# Designing an antibody Fv against an actinomycete LuxR-family regulatory protein

Target, a LuxR-family regulatory protein from Actinomycetes: MLTTRELRIAELAARGLSNQEIGERLGLPSRTVGACLYRIFSRLGVTARAQLGEALKEHVAPAPAACVV

Starting Fv, numbered sequentially along each chain: VH: EVQLVQSGGGLVKPGGSLRLSCAASGITVSDNIMSWVRQAPGKGLEWVSVILQNGNTNYADSVKGRFTISRDNSKNTLYLQMNSLRAEDTAVYYCARIDPGYSDSSLTAYWGQGTLVTVSS VL: DIQMTQSPSSLSASVGDRVTITCRASQSVEDQLNWYQQKPGKAPKLLIYAADRLQSGVPSRFSGSGSETEFTLTISSLHPDDFATYYCQQPYGGIMGTFGQGTKVEIK

Predicted starting complex, target first:
């Protein structure tokens, strides 16, 4: 199961954003993004960025209960 | 000090099997991404297989269904079981550690000494 | 897959020469580019990571430069110990990141 931050990094990488572009959006150093992607690969059971898009479709859990404030 | 000490290579006929071993010290194999990389005589480096910290594996297409990467955590040892060997599998096989991803050091700074596998009738 | 192409495939040089090897990626790998040295019968040894960072214990005559799709390994003054084959490798695309085909540096 990916954390919220990990899921966001994986989604952006699956869209083709670079580590630097992801880092700029999320306020993270690009090297930190790269390290997170290796952890994400391990959790999704994939070994390459090109595999992220398909893996995320299979990983997506049912929508969480609506957050009503 | 990290050391990866390999054994298990040799000469085998096509269709045969071998198991390669890579005994680690200075790191715990289950805490790392571990891999096998091979080099055919006079050729470049080619990834063979990887085992992730959680035990998930992946393989080069050329070896899928024939090779199995595994580890024995009690012996801190990585294995490559090679079945249905073909002449094109002839190579020096290296085990290597892939860093977990946020170090300024290399992703693959630690390599075993290499083990020759020759597949020939 | 990201293809890595080195040039030249081989070169001959003398001790003291400046040697330059290039590596081109088929798509951007940012600064994620490693250089390895390999001598006959030995495992590859990491020299440079992140395009331009020297691995601990590597002599300062080795340097790396480049980004995105074009990278260079430079040996400022060749030593007898530097006759070897050099490989670039990208860890950007994934865990099993591709290697270049190698550049053999031979004594002239």
């Amino acid at each position: 199961m990916l954390t919220t931050r990990e899921l966001r990094i994986a989604e952006l990488a699956a869209r083709g954003l670079s580590n630097q572009e992801i880092g700029e959006r999320l306020g993270l150093p690009s090297r930190t993004v790269g390290a997170c992607l290796y952890r994400i690969f391990s959790r999704l059971g994939v070994t390459a960025r090109a595999q992220l898009g398909e893996a995320l479709k299979e990983h997506v859990a049912p929508a969480p209960a609506a957050c009503v404030v | 000090e990290v050391q990866l000490v390999q054994s298990g290579g040799g000469l085998v006929k096509p269709g045969g099997s071998l198991r390669l071993s890579c005994a680690a010290s200075g790191i715990t194999v289950s805490d790392n991404i571990m891999s096998w990389v091979r080099q055919a005589p006079g050729k470049g480096l080619e990834w063979v297989s990887v085992i992730l910290q959680n035990g998930n594996t992946n393989y080069a297409d050329s070896v899928k269904g024939r090779f199995t990467i595994s580890r024995d955590n009690s012996k801190n040892t990585l294995y490559l079981q090679m079945n249905s060997l073909r002449a094109e599998d002839t190579a020096v096989y290296y085990c290597a550690r892939i860093d977990p991803g946020y170090s300024d050091s290399s992703l693959t700074a630690y390599w075993g000494q290499g083990t020759l596998v020759t597949v020939s009738s | 897959d990201i293809q890595m192409t080195q040039s030249p495939s081989s070169l001959s040089a003398s001790v003291g020469d400046r040697v330059t090897i290039t590596c081109r990626a088929s798509q951007s790998v940012e600064d994620q580019l490693n250089w390895y040295q390999q001598k006959p019968g030995k495992a590859p040894k990491l020299l440079i990571y992140a395009a331009d960072r020297l691995q601990s214990g590597v002599p300062s005559r080795f340097s790396g430069s480049g980004s995105e799709t074009e990278f260079t390994l430079t040996i400022s003054s060749l030593h007898p110990d530097d006759f070897a084959t050099y490989y670039c490798q990208q860890p950007y695309g994934g865990i099993m990141g591709t290697f270049g085909q190698g550049t053999k540096v031979e004594i002239k």

All structures and binding changes here are computed predictions, not measurements.

## CDR-H2 and the light-chain loops

The first trial changes heavy Leu52 to Phe and light Gly93 to Pro. The leucine rests against target Ser42, and the glycine makes a backbone-to-backbone hydrogen bond with target Arg49. Predicted binding is sharply reduced, and the model finds no reliable pose. Proline lacks an amide hydrogen and restricts the backbone, which could disrupt the Arg49 pairing, though the bulkier phenylalanine may also contribute.

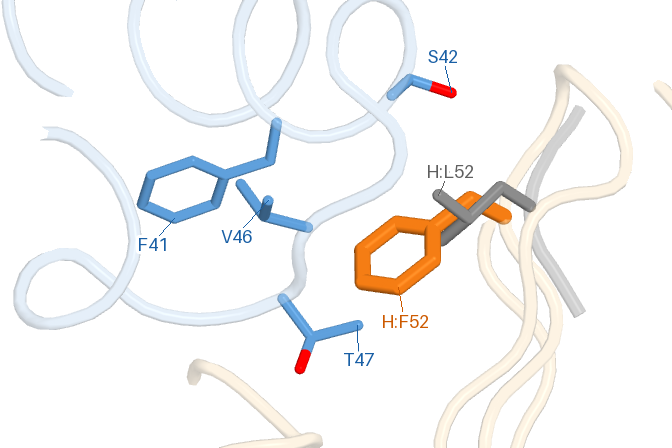
Heavy Leu52 to Phe, overlaid on the starting pose near target Phe41, Ser42, Val46 and Thr47, with the old side chain gray, the new one orange and the target blue. These views use one predicted model apiece and draw its polar contacts as dashes; only those that persist from model to model count as bonds in the text.

Next come light Glu30 to Trp and light Arg53 to Trp. Glu30 lies against target Ser18 and Asn19 and hydrogen-bonds to the backbone of Asn19 and Gln20, while Arg53 sits near the like-charged target Arg31. Predicted binding is again greatly reduced, with no trustworthy pose. Tryptophan cannot accept hydrogen bonds as a carboxylate does, and either large ring may be hard to accommodate.

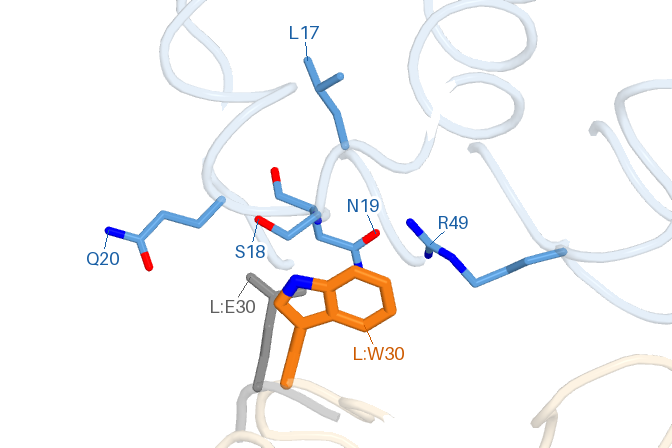
Light Glu30 to Trp, overlaid on the starting pose beside target Ser18, Asn19 and Gln20.

Light Arg53 to Ile is then paired with light Tyr92 to Phe. The arginine neighbors target Arg31, and the tyrosine both contacts and hydrogen-bonds to target Arg49. The result is reduced predicted binding. Ile53 touches Arg31 and Phe92 still leans on Arg49, but the tyrosine's hydrogen bond is gone. So are heavy Asp104's salt bridge to Arg31 and heavy Asn54's bond to the target Ser42 backbone. Together, these losses may outweigh any relief of charge repulsion.

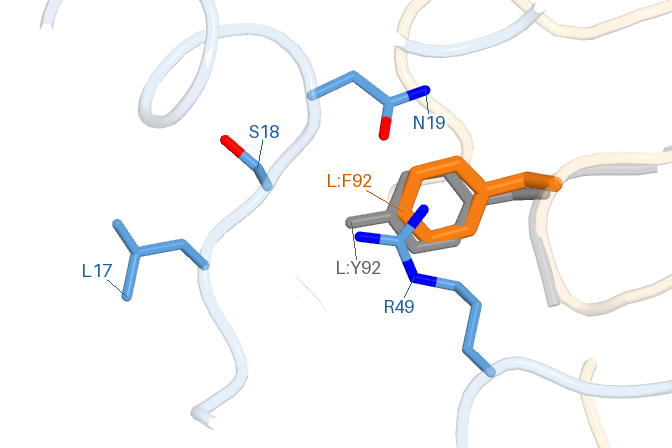
Light Tyr92 to Phe, with target Ser18, Asn19 and Arg49.

Another trial combines light Arg53 to Lys, beside target Arg31, with light Gly93 to Pro, at the backbone pairing with target Arg49. Predicted binding is heavily reduced, and the complex cannot be placed with confidence. Lysine is a mild change and both Pro93 variants lose their pose, so proline is the likelier cause.

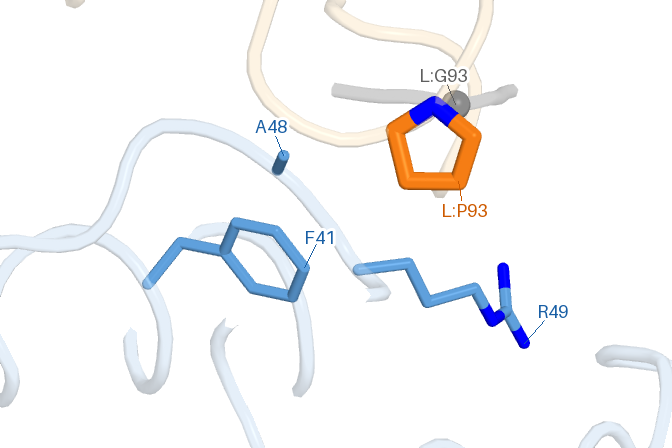
Light Gly93 to Pro, near target Phe41, Ala48 and Arg49.

Light Tyr92 to Trp and light Gly93 to Thr alter neighboring CDR-L3 residues that both hydrogen-bond to target Arg49. Predicted binding is improved, and this becomes the working design. Trp92 lies against Arg49, and Thr93 preserves the backbone pairing. Heavy Val50 and Leu52 gain contact with target Thr47 and Val46 respectively, although heavy Asn54 loses its bond to target Ser42. A broader ring beside the arginine and a less flexible loop could each help.

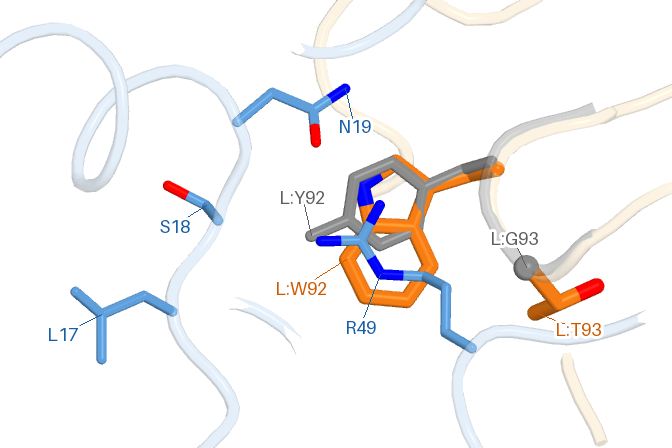
Light Tyr92 to Trp and Gly93 to Thr, with target Ser18, Asn19 and Arg49.

## Around target Arg31 and Tyr38

On that background, heavy Ile33 to Phe accompanies light Asp31 to Asn. The isoleucine only grazes target Ser42, whereas the aspartate forms a salt bridge with target Arg31. Predicted binding is reduced. Phe33 makes fuller contact with Ser42, but Asn31 has no stable partner, so the salt bridge may have been lost without an adequate replacement.

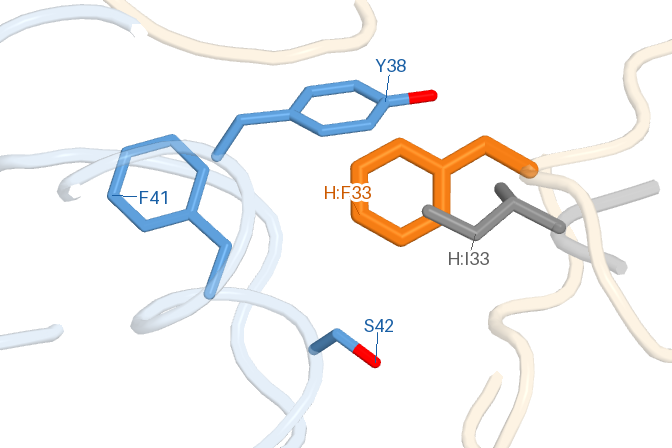
Heavy Ile33 to Phe, near target Tyr38, Phe41 and Ser42.

Heavy Ser103 to Thr is tried with light Asp31 to Tyr. The serine brushes target Ala35, and the aspartate pairs with target Arg31. This brings a large reduction in predicted binding. Thr103 skims Arg31 and Ala35, and Tyr31 only just reaches target Ser30 and Arg31. Here the ring apparently fails to settle closely enough to compensate for the salt bridge.

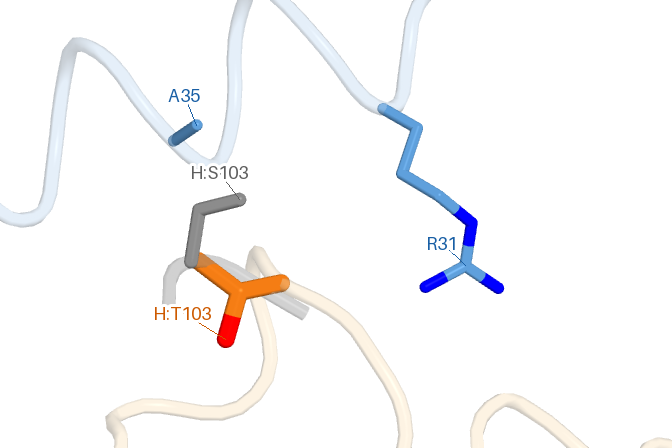
Heavy Ser103 to Thr, beside target Arg31 and Ala35.

Light Asp31 to Tyr returns, now with light Pro91 to Thr. The aspartate is again the partner of target Arg31, and the proline's backbone hydrogen-bonds to target Tyr38. Predicted binding is improved, and both substitutions join the working design. Tyr31 now lies against Arg31, and Thr91 adds a side-chain hydrogen bond to Tyr38 while keeping the backbone one.

Heavy Ser106 and light Gln32 also gain bonds to target Tyr38, and Gln32 reaches target Asn19. Meanwhile, heavy Gln53 loses its bond to target Ser42, and heavy Val50 and Asn58 pack less against target Thr47. Since Tyr31 fared differently with its previous partner, the gain plausibly depends on Thr91 and the polar network around Tyr38.

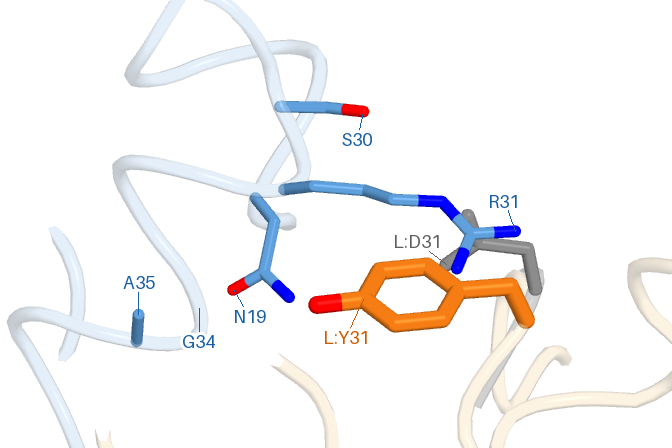
Light Asp31 to Tyr, with target Asn19, Ser30, Arg31 and Ala35.

The next substitutions are light Tyr31 to Phe and light Gly94 to Asp. The tyrosine contacts target Arg31, and the glycine lightly touches target Phe41, Thr47 and Ala48. Predicted binding is strongly reduced. Phe31 keeps the Arg31 contact, Asp94 meets Ala48, and heavy Asp104 and light Ile95 gain packing on target Arg31 and Phe41 respectively. These contacts do not explain the drop. A charge at a snug glycine site may be costly, but the missing hydroxyl could also matter.

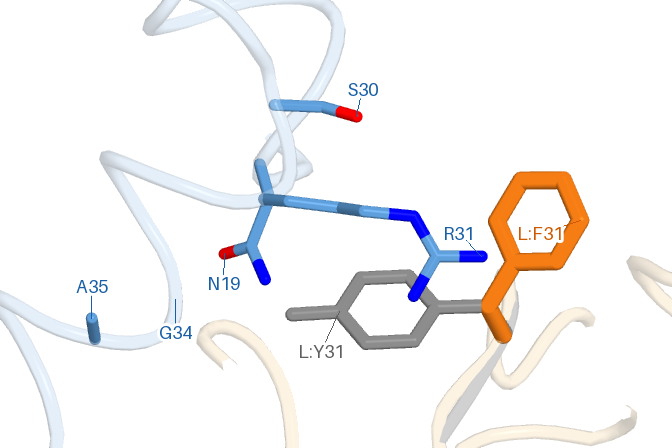
Light Tyr31 to Phe, with target Asn19, Ser30, Arg31 and Ala35.

In CDR-H3, heavy Ser103 to Thr is combined with heavy Ser106 to Ala. Ser103 brushes target Ala35, while Ser106 sits against target Tyr38 and bonds to it through the backbone. This pair gives improved predicted binding and is carried forward. The contacts stay the same, so they offer no clear reason. Position 106 needs no hydroxyl for its bond, and a methyl group may suit the neighboring ring better.

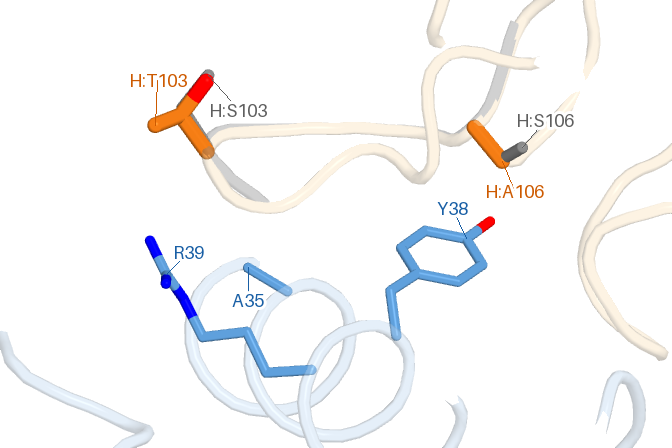
Heavy Ser106 to Ala and Ser103 to Thr, near target Ala35, Tyr38 and Arg39.

## The heavy-chain loops, CDR-L1 and CDR-L3

Heavy Val50 to Ile comes with light Gln32 to Glu. The valine has only slight contact with target Thr47, and the glutamine hydrogen-bonds to target Asn19 and Tyr38. Predicted binding is substantially reduced. Ile50 packs against Thr47, and Glu32 keeps its bonds, adding packing on Tyr38 and a salt bridge to target Arg49. However, light Glu30 loses a bond to Asn19. The cause is uncertain, but burying a carboxylate near Glu30 may cost more than the salt bridge returns.

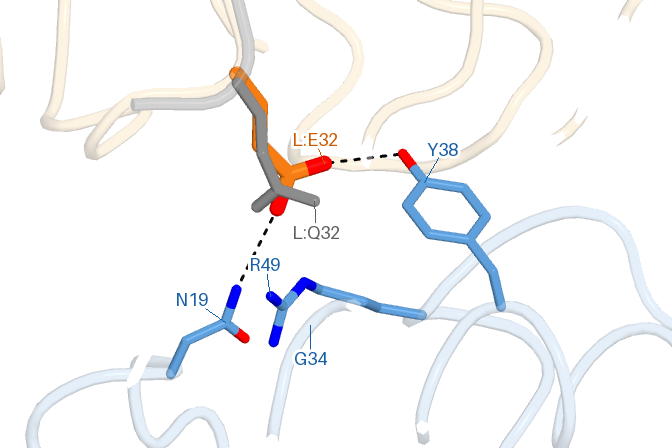
Light Gln32 to Glu, among target Asn19, Gly34, Tyr38 and Arg49.

Heavy Tyr102 to Leu and heavy Thr103 to Met follow. In the working design, the tyrosine spans target Tyr38, Arg39 and Ser42 and hydrogen-bonds to the serine, while the threonine grazes target Ala35. Predicted binding is reduced. Leu102 holds no lasting contact and Met103 only skims target Arg31 and Ala35, though heavy Asp104 gains packing on Arg31. Leucine probably lacks the reach and polar tip that this helix surface calls for.

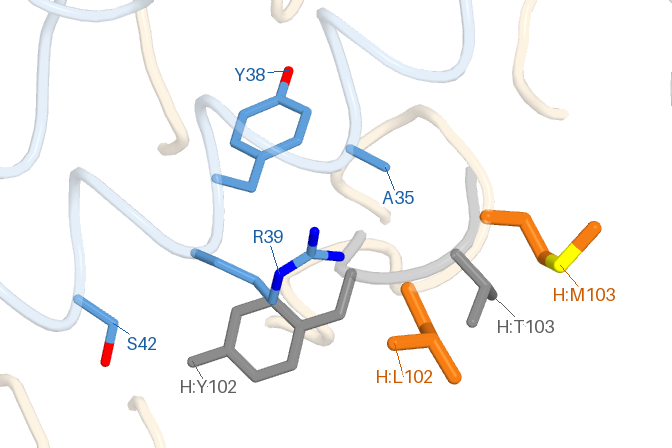
Heavy Tyr102 to Leu and Thr103 to Met, along target Ala35, Tyr38, Arg39 and Ser42.

Heavy Ile33, which just touches target Ser42, is changed to Leu, as is light Thr93, which pairs with the target Arg49 backbone. The reduction in predicted binding is large. Leu33 has no stable contact, but Leu93 keeps the pairing. Light Tyr31 also gains a bond to the target Ser30 backbone, and light Asp52 a salt bridge to target Arg31. The contacts leave the loss unexplained, although both substitutions remove a beta-branched side chain that may help shape its loop.

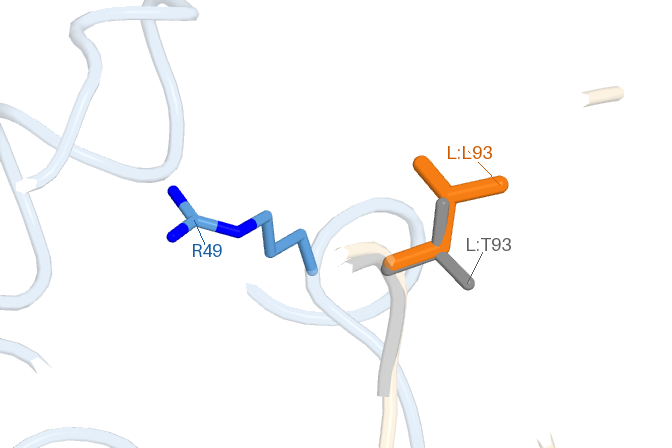
Light Thr93 to Leu, beside target Arg49.

Heavy Asn56 to Trp is tested with heavy Gly101 to Ile. The asparagine contacts target Gly45 and hydrogen-bonds to its backbone, and the glycine brushes target Ala35 and Tyr38. Predicted binding is markedly reduced. Trp56 covers target Leu44 and Gly45 without the hydrogen bond, Ile101 finds no steady partner, and heavy Leu52 loses target Val46. Added bulk may displace CDR-H2, or CDR-H3 may need glycine's flexibility.

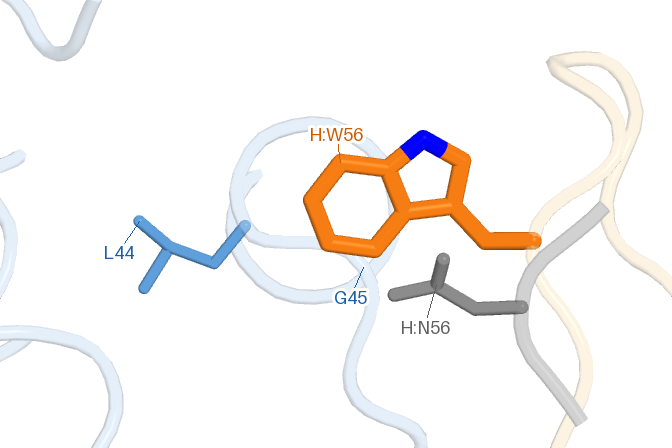
Heavy Asn56 to Trp, next to target Leu44 and Gly45.

Heavy Tyr102 to Thr and light Glu30 to Asp shorten both side chains. The tyrosine covers target Tyr38, Arg39 and Ser42, and the glutamate engages target Ser18, Asn19 and Gln20. Predicted binding is reduced by a wide margin. Thr102 makes no stable contact, and Asp30 bonds to target Asn19 and Ser30 but gives up the backbone bonds to Asn19 and Gln20. Heavy Asn56 also loses packing on target Gly45. Despite new contacts with target Thr47 and Arg31 elsewhere, reach appears to matter at one or both positions.

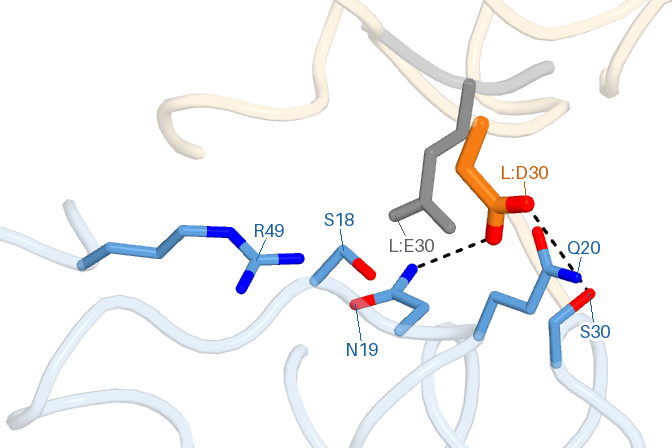
Light Glu30 to Asp, with target Ser18, Asn19, Gln20 and Ser30.

## The whole interface

The best design carries heavy Ser103 to Thr and Ser106 to Ala, plus light Asp31 to Tyr, Pro91 to Thr, Tyr92 to Trp and Gly93 to Thr. Its modelled interface is confident, and predicted binding is greatly improved over the start.

Final sequence: VH: EVQLVQSGGGLVKPGGSLRLSCAASGITVSDNIMSWVRQAPGKGLEWVSVILQNGNTNYADSVKGRFTISRDNSKNTLYLQMNSLRAEDTAVYYCARIDPGYTDSALTAYWGQGTLVTVSS VL: DIQMTQSPSSLSASVGDRVTITCRASQSVEYQLNWYQQKPGKAPKLLIYAADRLQSGVPSRFSGSGSETEFTLTISSLHPDDFATYYCQQTWTGIMGTFGQGTKVEIK

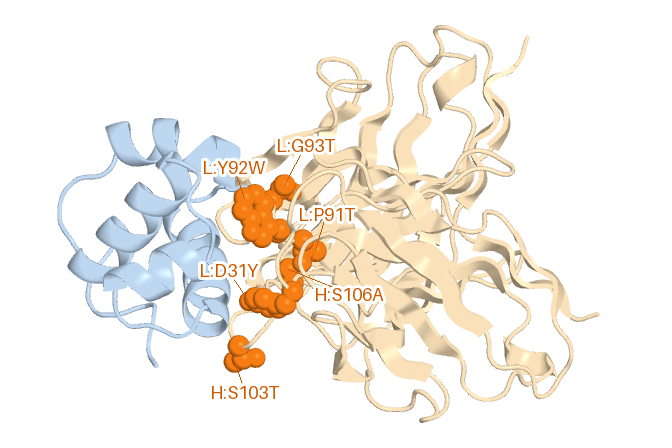
The final complex, with the target pale blue, the Fv pale orange and the side chains that differ from the start as orange spheres.

Substitutions were always paired, so individual preferences remain inferences. The predictions favor surrounding target Tyr38 with neutral hydrogen-bonding side chains at light Gln32 and Thr91, a small residue at heavy Ala106 and hydrophobic packing from light Ile95. They favor aromatic rings beside the target's arginines: light Trp92 at Arg49, heavy Tyr102 at Arg39 and, when accompanied by Thr91, light Tyr31 at Arg31. Heavy Asp104 supplies the countercharge for Arg31.

On the target's Gly45 to Thr47 loop, the favored pattern is aliphatic packing from heavy Leu52 and hydrogen bonds from heavy Asn56 and Asn58. Light Glu30 offers a carboxylate long enough to reach the backbone of target Asn19 and Gln20, and light Thr93 and Ile95 pair with the backbone of target Arg49 and Thr47.

The predictions argue against proline or leucine at light 93, smaller nonaromatic residues at heavy 102, new acids at light 32 or 94, and added bulk at heavy 56 or 101. No variant replacing light Arg53 improves predicted binding, despite its like-charged neighbor, and extra contacts alone are no guarantee of a better prediction.